Q: The target is a pyridoxamine 5'-phosphate oxidase-like protein from Kineococcus, possibly one domain of it, and the binder is a nanobody.

Target sequence: MAVDDDGRPAGTPPEPPSEELLEFLLAALAQATDCVVPRRGLPLPFAVLEQPDGRHLHRFAGEMVRAQETARGWIREQPDVRMACVAWDGYLTLEGVRTDAVFVDGCDDGDGDGYVFVQRYVPAEGSRGPMVALGRPGLVRRSERLFDR

Starting nanobody: QVKLEESGGGLVQAGGSLRLSCAASERLSDYDAVAWFRQAPGAEREFVAVIDLYDGETYYADSVKGRFTISRDNAKVTVYLQMNNLKREDTAVYFCAVLRYGLPTRDPSLYNYWGQGTQVTVSS

Backbone model:
């Protein structure tokens, strides 16, 4: 592995999301989490846009993969987007353990990558009761931009 | 922005032990995880261990499981890597890195801030 003059790995370390983008993504993730915690519903993928006139949410029906594709295509057609994300329900494998999770994938109108945040969730311990969040929300990967400006 | 400094490296015989320290310039309470990576000459950077600062969970590369232990002090300023039963294959520069917003990961490209590294050399 190449390193720069100060011994760090080559290449620019990734920038964290801006505070505004972080708030936007975590708010959407909380919305997605509410669909499955405490009572696991039948969540549809949704998109959230931040535009000059405010924040807008749109749900996409149909098969999960196709609904996500539709959401991403729809985002690319929207005018004046400052921030956008897609949310969906899926699975995260962390260190070999597969867990239900809700996902948010989003970006702002800058030149940087998108970010994928997750919230894992599980049945309450030792009960036939409700779903509960497992740990904290967290970034799990970078993603391609949802839109270009 | 946090600055990280590794220490504790050096020359050790196979079978020996070393303890690496990663000292942060500020409290790590605003960070989600700290990891150790290593790089031998001519090789790609390799994940070694990570500690989740939220819940204390730890994860290890298979090559070091059972021999290395990552831990942190109660003040959350220093993270350690205890390395036991060292092998020649452990020879590398060891780097610590912090993750600001995320779940623990073996992917070095997600870590935001890195130390300059400390050399560990294991002789026969």
């Amino acid at each position: 592995m190449a390193v720069d003059d100060d011994g760090r790995p080559a290449g620019t370390p990734p920038e964290p999301p801006s505070e505004e983008l972080l708030e936007f993504l975590l708010a959407a993730l909380a919305q997605a989490t509410d669909c499955v915690v405490p009572r696991r519903g039948l969540p549809l993928p949704f998109a959230v846009l931040e535009q000059p006139d405010g924040r807008h949410l749109h749900r996409f029906a149909g098969e999960m993969v196709r609904a996500q594709e539709t959401a991403r295509g729809w985002i690319r057609e929207q005018p004046d987007v400052r921030m956008a994300c897609v949310a969906w329900d899926g699975y995260l494998t962390l260190e070999g353990v597969r867990t239900d999770a809700v996902f948010v994938d989003g970006c702002d109108d800058g030149d940087g990558d998108g970010y994928v945040f997750v919230q894992r969730y599980v049945p309450a311990e030792g009960s036939r009761g409700p779903m509960v969040a497992l740990g904290r929300p967290g970034l799990v990967r970078r993603s391609e931009r949802l839109f270009d400006r | 922005q946090v600055k990280l400094e590794e220490s504790g490296g050096g020359l050790v015989q196979a079978g020996g032990s070393l303890r690496l320290s990663c000292a942060a310039s500020e409290r790590l309470s605003d960070y989600d995880a700290v990891a150790w990576f290593r790089q031998a000459p001519g090789a790609e950077r390799e994940f070694v261990a990570v500690i989740d600062l939220y819940d204390g969970e730890t994860y290890y590369a298979d090559s070091v499981k059972g021999r290395f232990t990552i831990s942190r002090d109660n003040a959350k300023v220093t993270v350690y890597l205890q390395m036991n039963n060292l092998k020649r294959e452990d020879t590398a520069v060891y780097f610590c890195a912090v993750l600001r917003y995320g779940l623990p990961t073996r992917d070095p490209s997600l870590y935001n801030y890195w130390g300059q590294g400390t050399q560990v050399t294991v002789s026969s």

Where does the nanobody sit?

A: It lies against target strands that include F117 and G138 to R142, loops carrying E95 and R136, a proline-rich stretch from P13 to P17, and helix residue L22. All structures and binding changes here are computed predictions, not measurements. Numbering is sequential along each chain, without an antibody scheme.

Q: Is this binder improved by D32→N with Y59→E?

A: It appears not; predicted binding worsens greatly. In the starting design, D32 in CDR1 forms a salt bridge with target R136, and Y59 in CDR2 rests against target E95. The variant has no reliable pose, but removing one attraction while placing an acid near E95 could explain the loss.

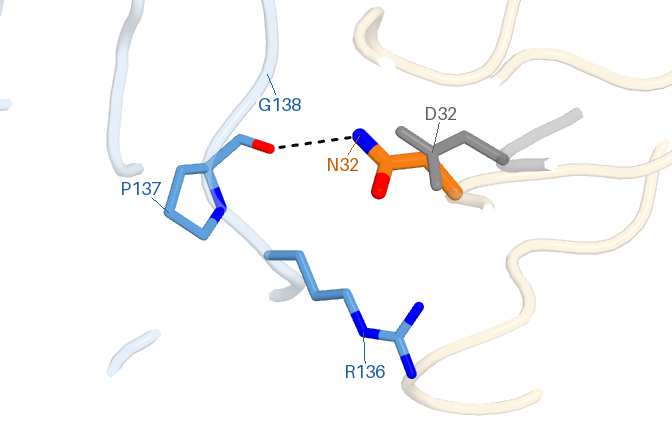
D32→N near target R136, P137 and G138, with the old side chain gray, the new one orange and target residues blue. The close-ups each come from a single predicted structure, whose polar contacts are dashed; the text goes by what most predictions agree on, which may be fewer bonds.

Q: What is the expected binding outcome of Y31→H with N112→D?

A: Probably much improved binding, making this the best design so far. In CDR1, Y31 has no stable contact, whereas H31 makes a backbone hydrogen bond to target R136. In CDR3, D112 trades a hydrogen bond to the target's P14 backbone for contact with P16 and a salt bridge with R142. Binder D32 loses its packing and salt bridge with R136. Neither replacement can be credited separately.

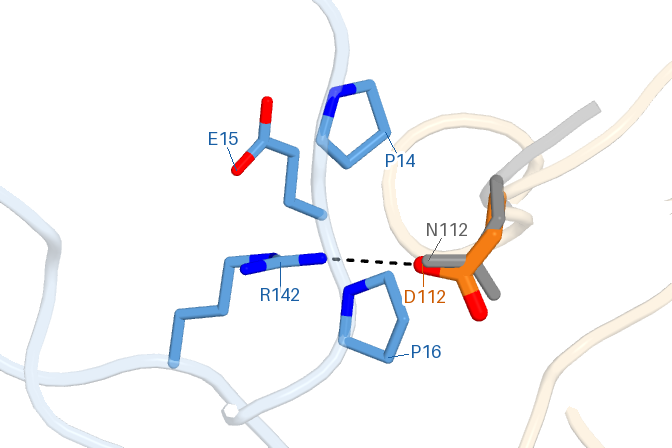
N112→D beside target P14, E15, P16 and R142.

Q: Does the L53→G, S109→G variant gain or lose affinity against the best design so far?

A: Neither; predicted affinity is about the same, so the pair is dropped. G53 in CDR2 brushes target R136, where leucine has no lasting contact, and position 109 in CDR3 loses a faint contact with target P14. Both seem peripheral.

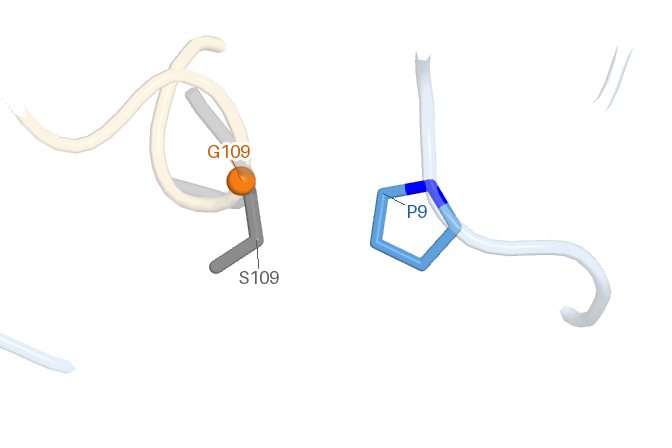
S109→G with target P9.

Q: Is binding enhanced by D52→T?

A: No, it is predicted to be sharply diminished. D52 in CDR2 forms a salt bridge with target R136, which neutral threonine cannot replace. Binder H31 and G102 also lose their backbone hydrogen bonds to that arginine, suggesting that the aspartate holds it in place for other partners.

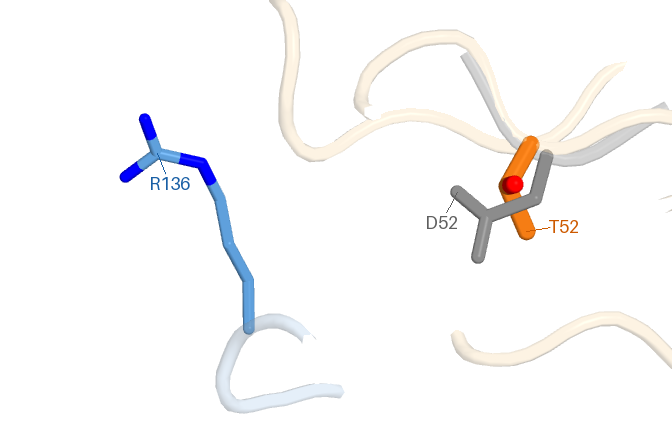
D52→T beside target R136.

Q: Weaker or stronger: the binder with G102→D and D112→N?

A: Much weaker, by prediction, with no dependable pose. G102 in CDR3 makes a backbone hydrogen bond to target R136, and a side chain there may crowd the interface or distort the loop. N112 would also forfeit the salt bridge with target R142, although the starting design docks with that asparagine.

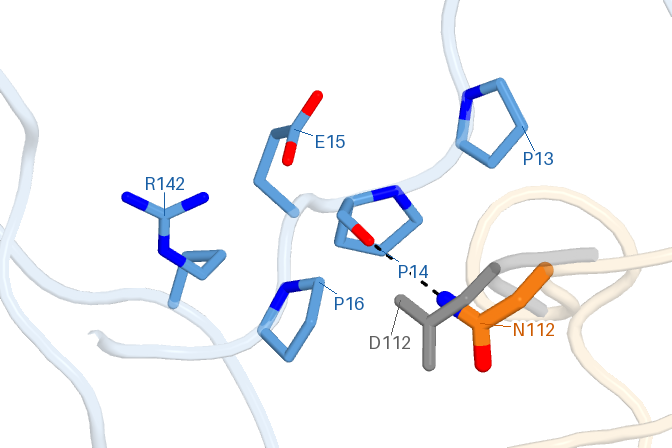
D112→N near target P13 to P16 and R142.

Q: Is the binder improved by L53→G alone?

A: It appears not; predicted binding hardly changes. Leucine has no stable target contact to lose, and glycine only grazes target R136. The best design so far still carries just Y31→H and N112→D.

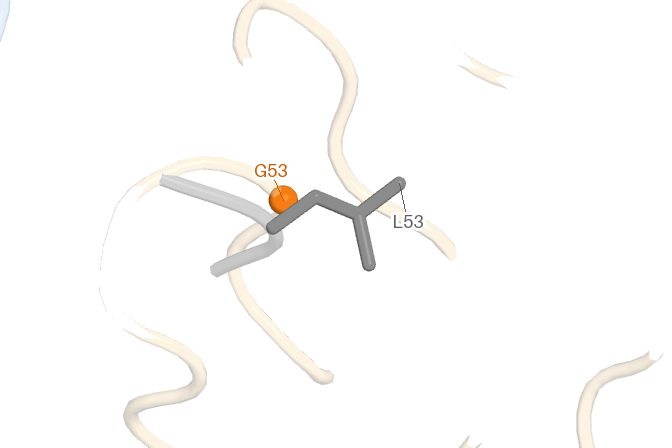
L53→G, with no target residue close enough to draw.

Q: What outcome is expected from Y59→Q with G102→N?

A: Probably greatly diminished binding, and the variant cannot be placed with confidence. Glutamine removes the ring lying against target E95, while asparagine adds bulk where the binder's backbone meets target R136. Glycine may be needed there, but the paired replacement leaves that uncertain.

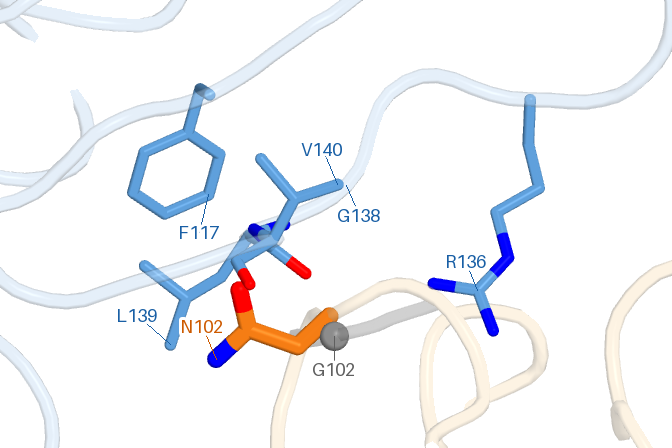
G102→N laid onto the earlier design's pose, near target F117, R136 and G138 to V140.

Q: Does the D112→S variant gain or lose affinity?

A: It gains predicted affinity and becomes the best design so far, carrying H31 and S112. Serine gives up the salt bridge with target R142 and contact with P16, and hydrogen bonds to the target's P14 backbone. A small neutral donor may suit this stretch better than an acid, especially with target E15 nearby.

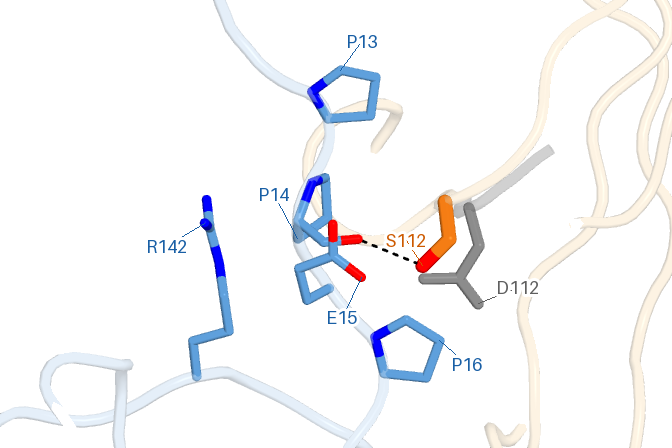
D112→S beside target P13 to P16 and R142.

Q: Is binding enhanced by A33→W with R100→W?

A: No, modelled binding falls steeply. Position 33 in CDR1 only skims target R136 either way. In CDR3, W100 keeps arginine's contact with target P16 and adds P17, Y115 and L139. However, the pose shifts: binder H31 and G102 lose their hydrogen bonds to R136, and binder Y101 leaves P17. The added bulk seems to displace more useful contacts.

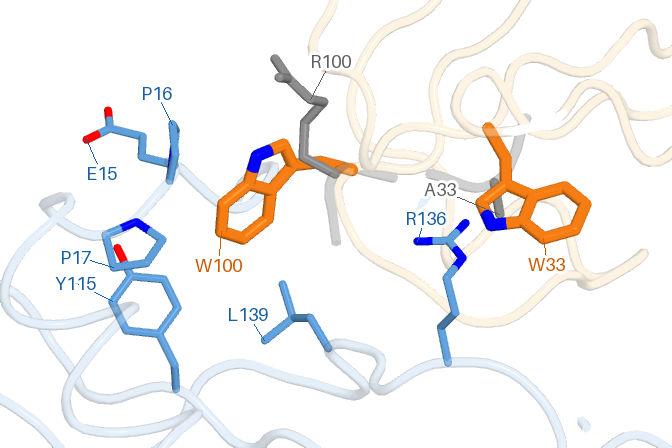
R100→W and A33→W with target E15 to P17, Y115, R136 and L139.

Q: Weaker or stronger: the binder with L110→F?

A: Much weaker, as computed. Both side chains at this CDR3 position lie against target V140 and R141, though binder Y101 loses target P17. The rigid ring may nudge the loop, but the contacts do not fully explain so large a drop.

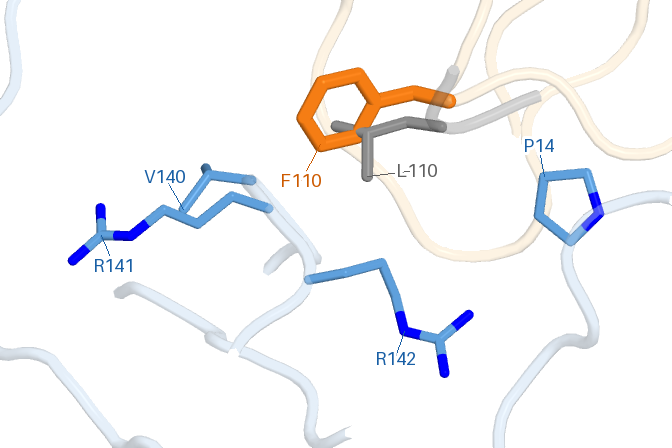
L110→F near target P14, V140, R141 and R142.

Q: Is the binder improved by L103→I with R106→Y?

A: It appears not; predicted binding is far worse. In CDR3, I103 keeps the backbone pairing with target L139 and contacts with G138 and V140, but exchanges target R136 for L94. Y106 loses arginine's salt bridge with target E95 and finds no steady partner. The missing charge, isoleucine's different branching, or both could be responsible.

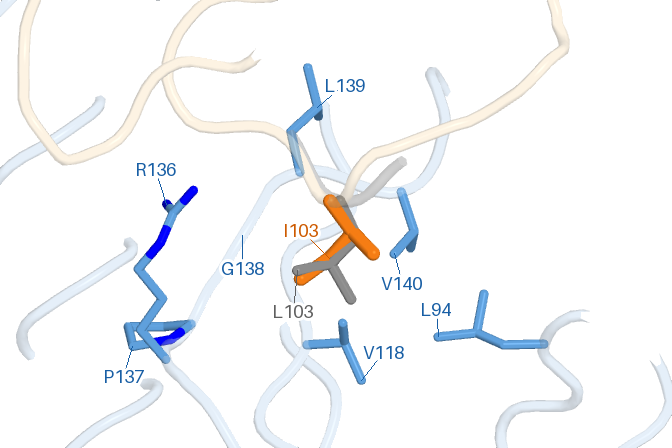
L103→I among target L94, V118 and R136 to V140.

Q: What is the expected outcome of Y101→E with G102→L?

A: Probably much poorer binding, with no trustworthy pose. Y101 in CDR3 nestles against target P16, P17, L22 and F117, while its backbone pairs with that of target L139. Glutamate would put a charge in this nonpolar patch, and leucine may not fit where glycine sits.

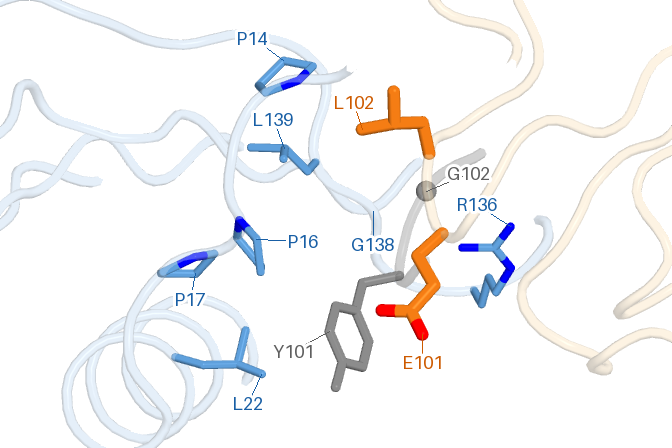
Y101→E and G102→L near target P16, P17, L22, R136 and L139.

Q: Does the Y54→Q, S112→Y variant gain or lose affinity?

A: Neither; predicted affinity is roughly conserved, so Y54 and S112 stay. Q54 in CDR2 still touches target R136 but loses G135. Y112 swaps serine's hydrogen bond for packing along target P14, E15, P16 and L139, while binder R100 and Y101 lose target P16 and P17, respectively. Gains and losses may cancel.

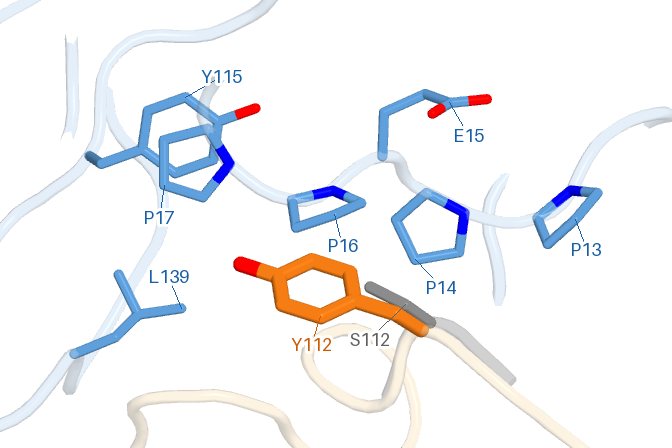
S112→Y beside target P13 to P17, Y115 and L139.

Q: Is binding enhanced by D32→Q with S112→M?

A: No, it is predicted to be greatly diminished. In the best design so far, D32 makes a backbone hydrogen bond to target R136, which Q32 scarcely reaches. M112 touches target P16 but loses the hydrogen bond to P14, and binder R100 and Y101 again lose those proline contacts. Little seems to compensate.

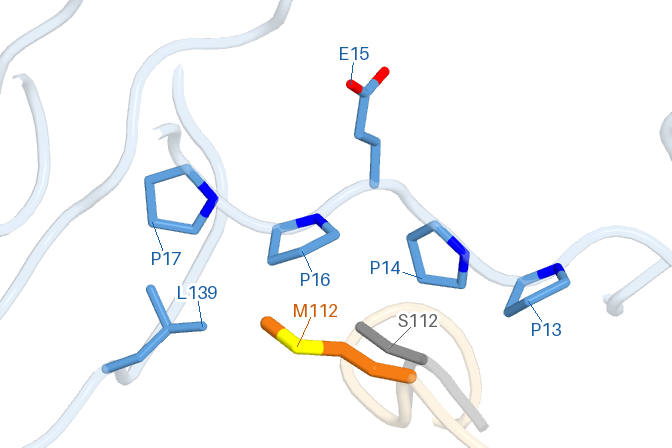
S112→M beside target P13 to P17 and L139.

Q: Weaker or stronger: the binder with Y54→D and S112→R?

A: Weaker, by prediction. R112 lies against target E15 and P16 and forms a salt bridge with E15, but the hydrogen bond to P14 goes. D54 keeps target R136 while losing G135, and binder Y101 loses target P17. A new charge pair apparently does not repay those losses.

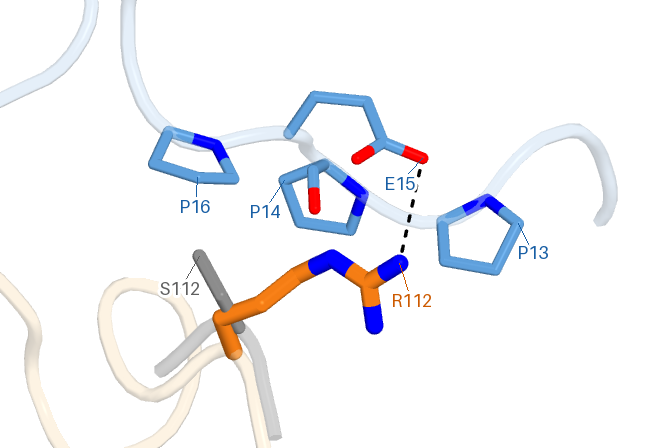
S112→R near target P13 to P16.

Q: Is the binder improved by D32→Y with R106→G?

A: It appears not; modelled binding worsens severely, and no clear pose emerges. Tyrosine brings bulk close to target R136, while glycine removes the salt bridge with target E95 and may loosen CDR3. Either could contribute.

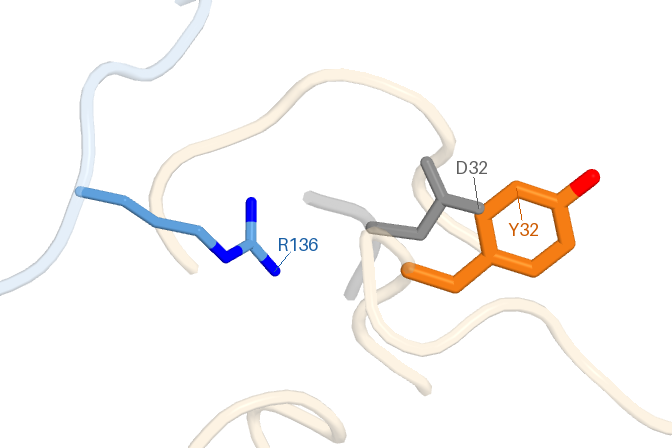
D32→Y with target R136.

Q: What outcome is expected from D52→L with L99→F?

A: Probably far weaker binding. F99 in CDR3 packs against target L139 and V140, where leucine only grazes L139. But L52 loses the salt bridge with target R136, and binder L103 also loses that arginine, although binder H31 gains contact with it. The result fits the earlier sign that D52 matters.

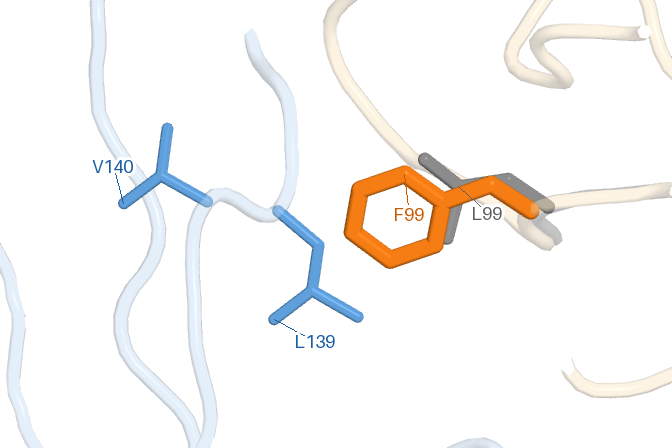
L99→F beside target L139 and V140.

Q: Does the L53→G, S112→N variant gain or lose affinity?

A: It gains predicted affinity, and both replacements are kept. N112 retains the hydrogen bond to the target's P14 backbone and adds contact with P16, while G53 lightly touches target R136. Since L53→G alone changes little in an earlier background, asparagine's longer reach is a plausible, unproven explanation.

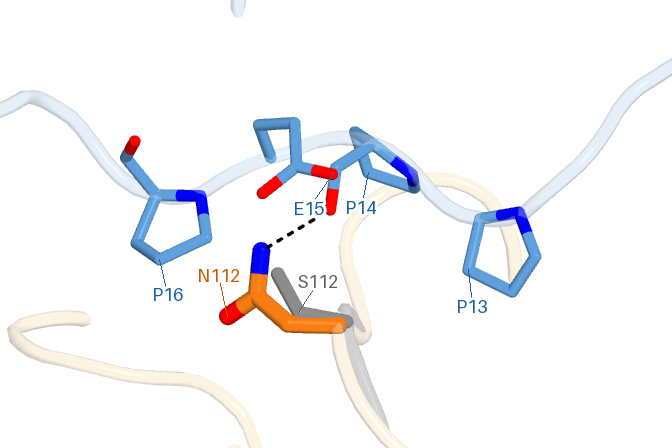
S112→N beside target P13 to P16.

Q: Which design is best overall?

A: The predictions favor this sequence: QVKLEESGGGLVQAGGSLRLSCAASERLSDHDAVAWFRQAPGAEREFVAVIDGYDGETYYADSVKGRFTISRDNAKVTVYLQMNNLKREDTAVYFCAVLRYGLPTRDPSLYNYWGQGTQVTVSS

It carries Y31→H and L53→G, with position 112 back at its original asparagine. Its modelled interface is confident, and its predicted binding is far better than at the start. H31 may account for much of that, though it is never tested alone.

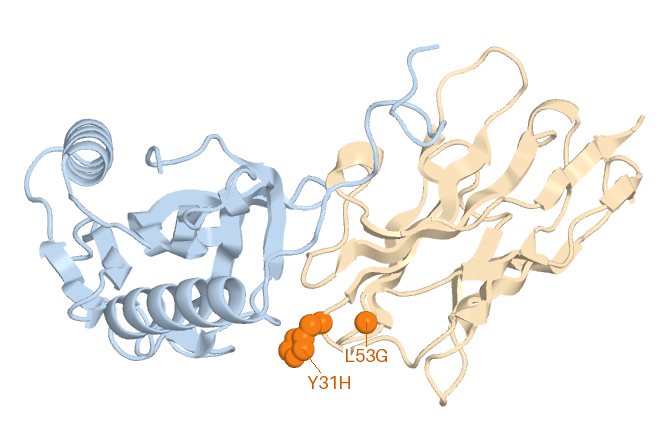
The final complex, with the target pale blue, the binder pale orange and side chains that differ from the start as orange spheres.

Q: What does this target want from a binder?

A: The predictions favor surrounding target R136 with an acid at binder position 52, backbone hydrogen bonds from H31 and G102, and packing from Y54 and L103. In CDR3, they favor aromatic Y101 on the nonpolar patch, the backbones of Y101 and L103 paired with target L139, and leucine at 110. Positive R106 and the ring of Y59 meet target E95. At binder position 112, a compact neutral donor to the target's P14 backbone fares best.

They disfavor losing D52 or putting phenylalanine at 110. On evidence from paired replacements only, they also discourage replacing D32, Y101, G102 or R106, or adding tryptophans at 33 and 100. Extra packing or a new salt bridge is not expected to help when it disturbs the existing contacts.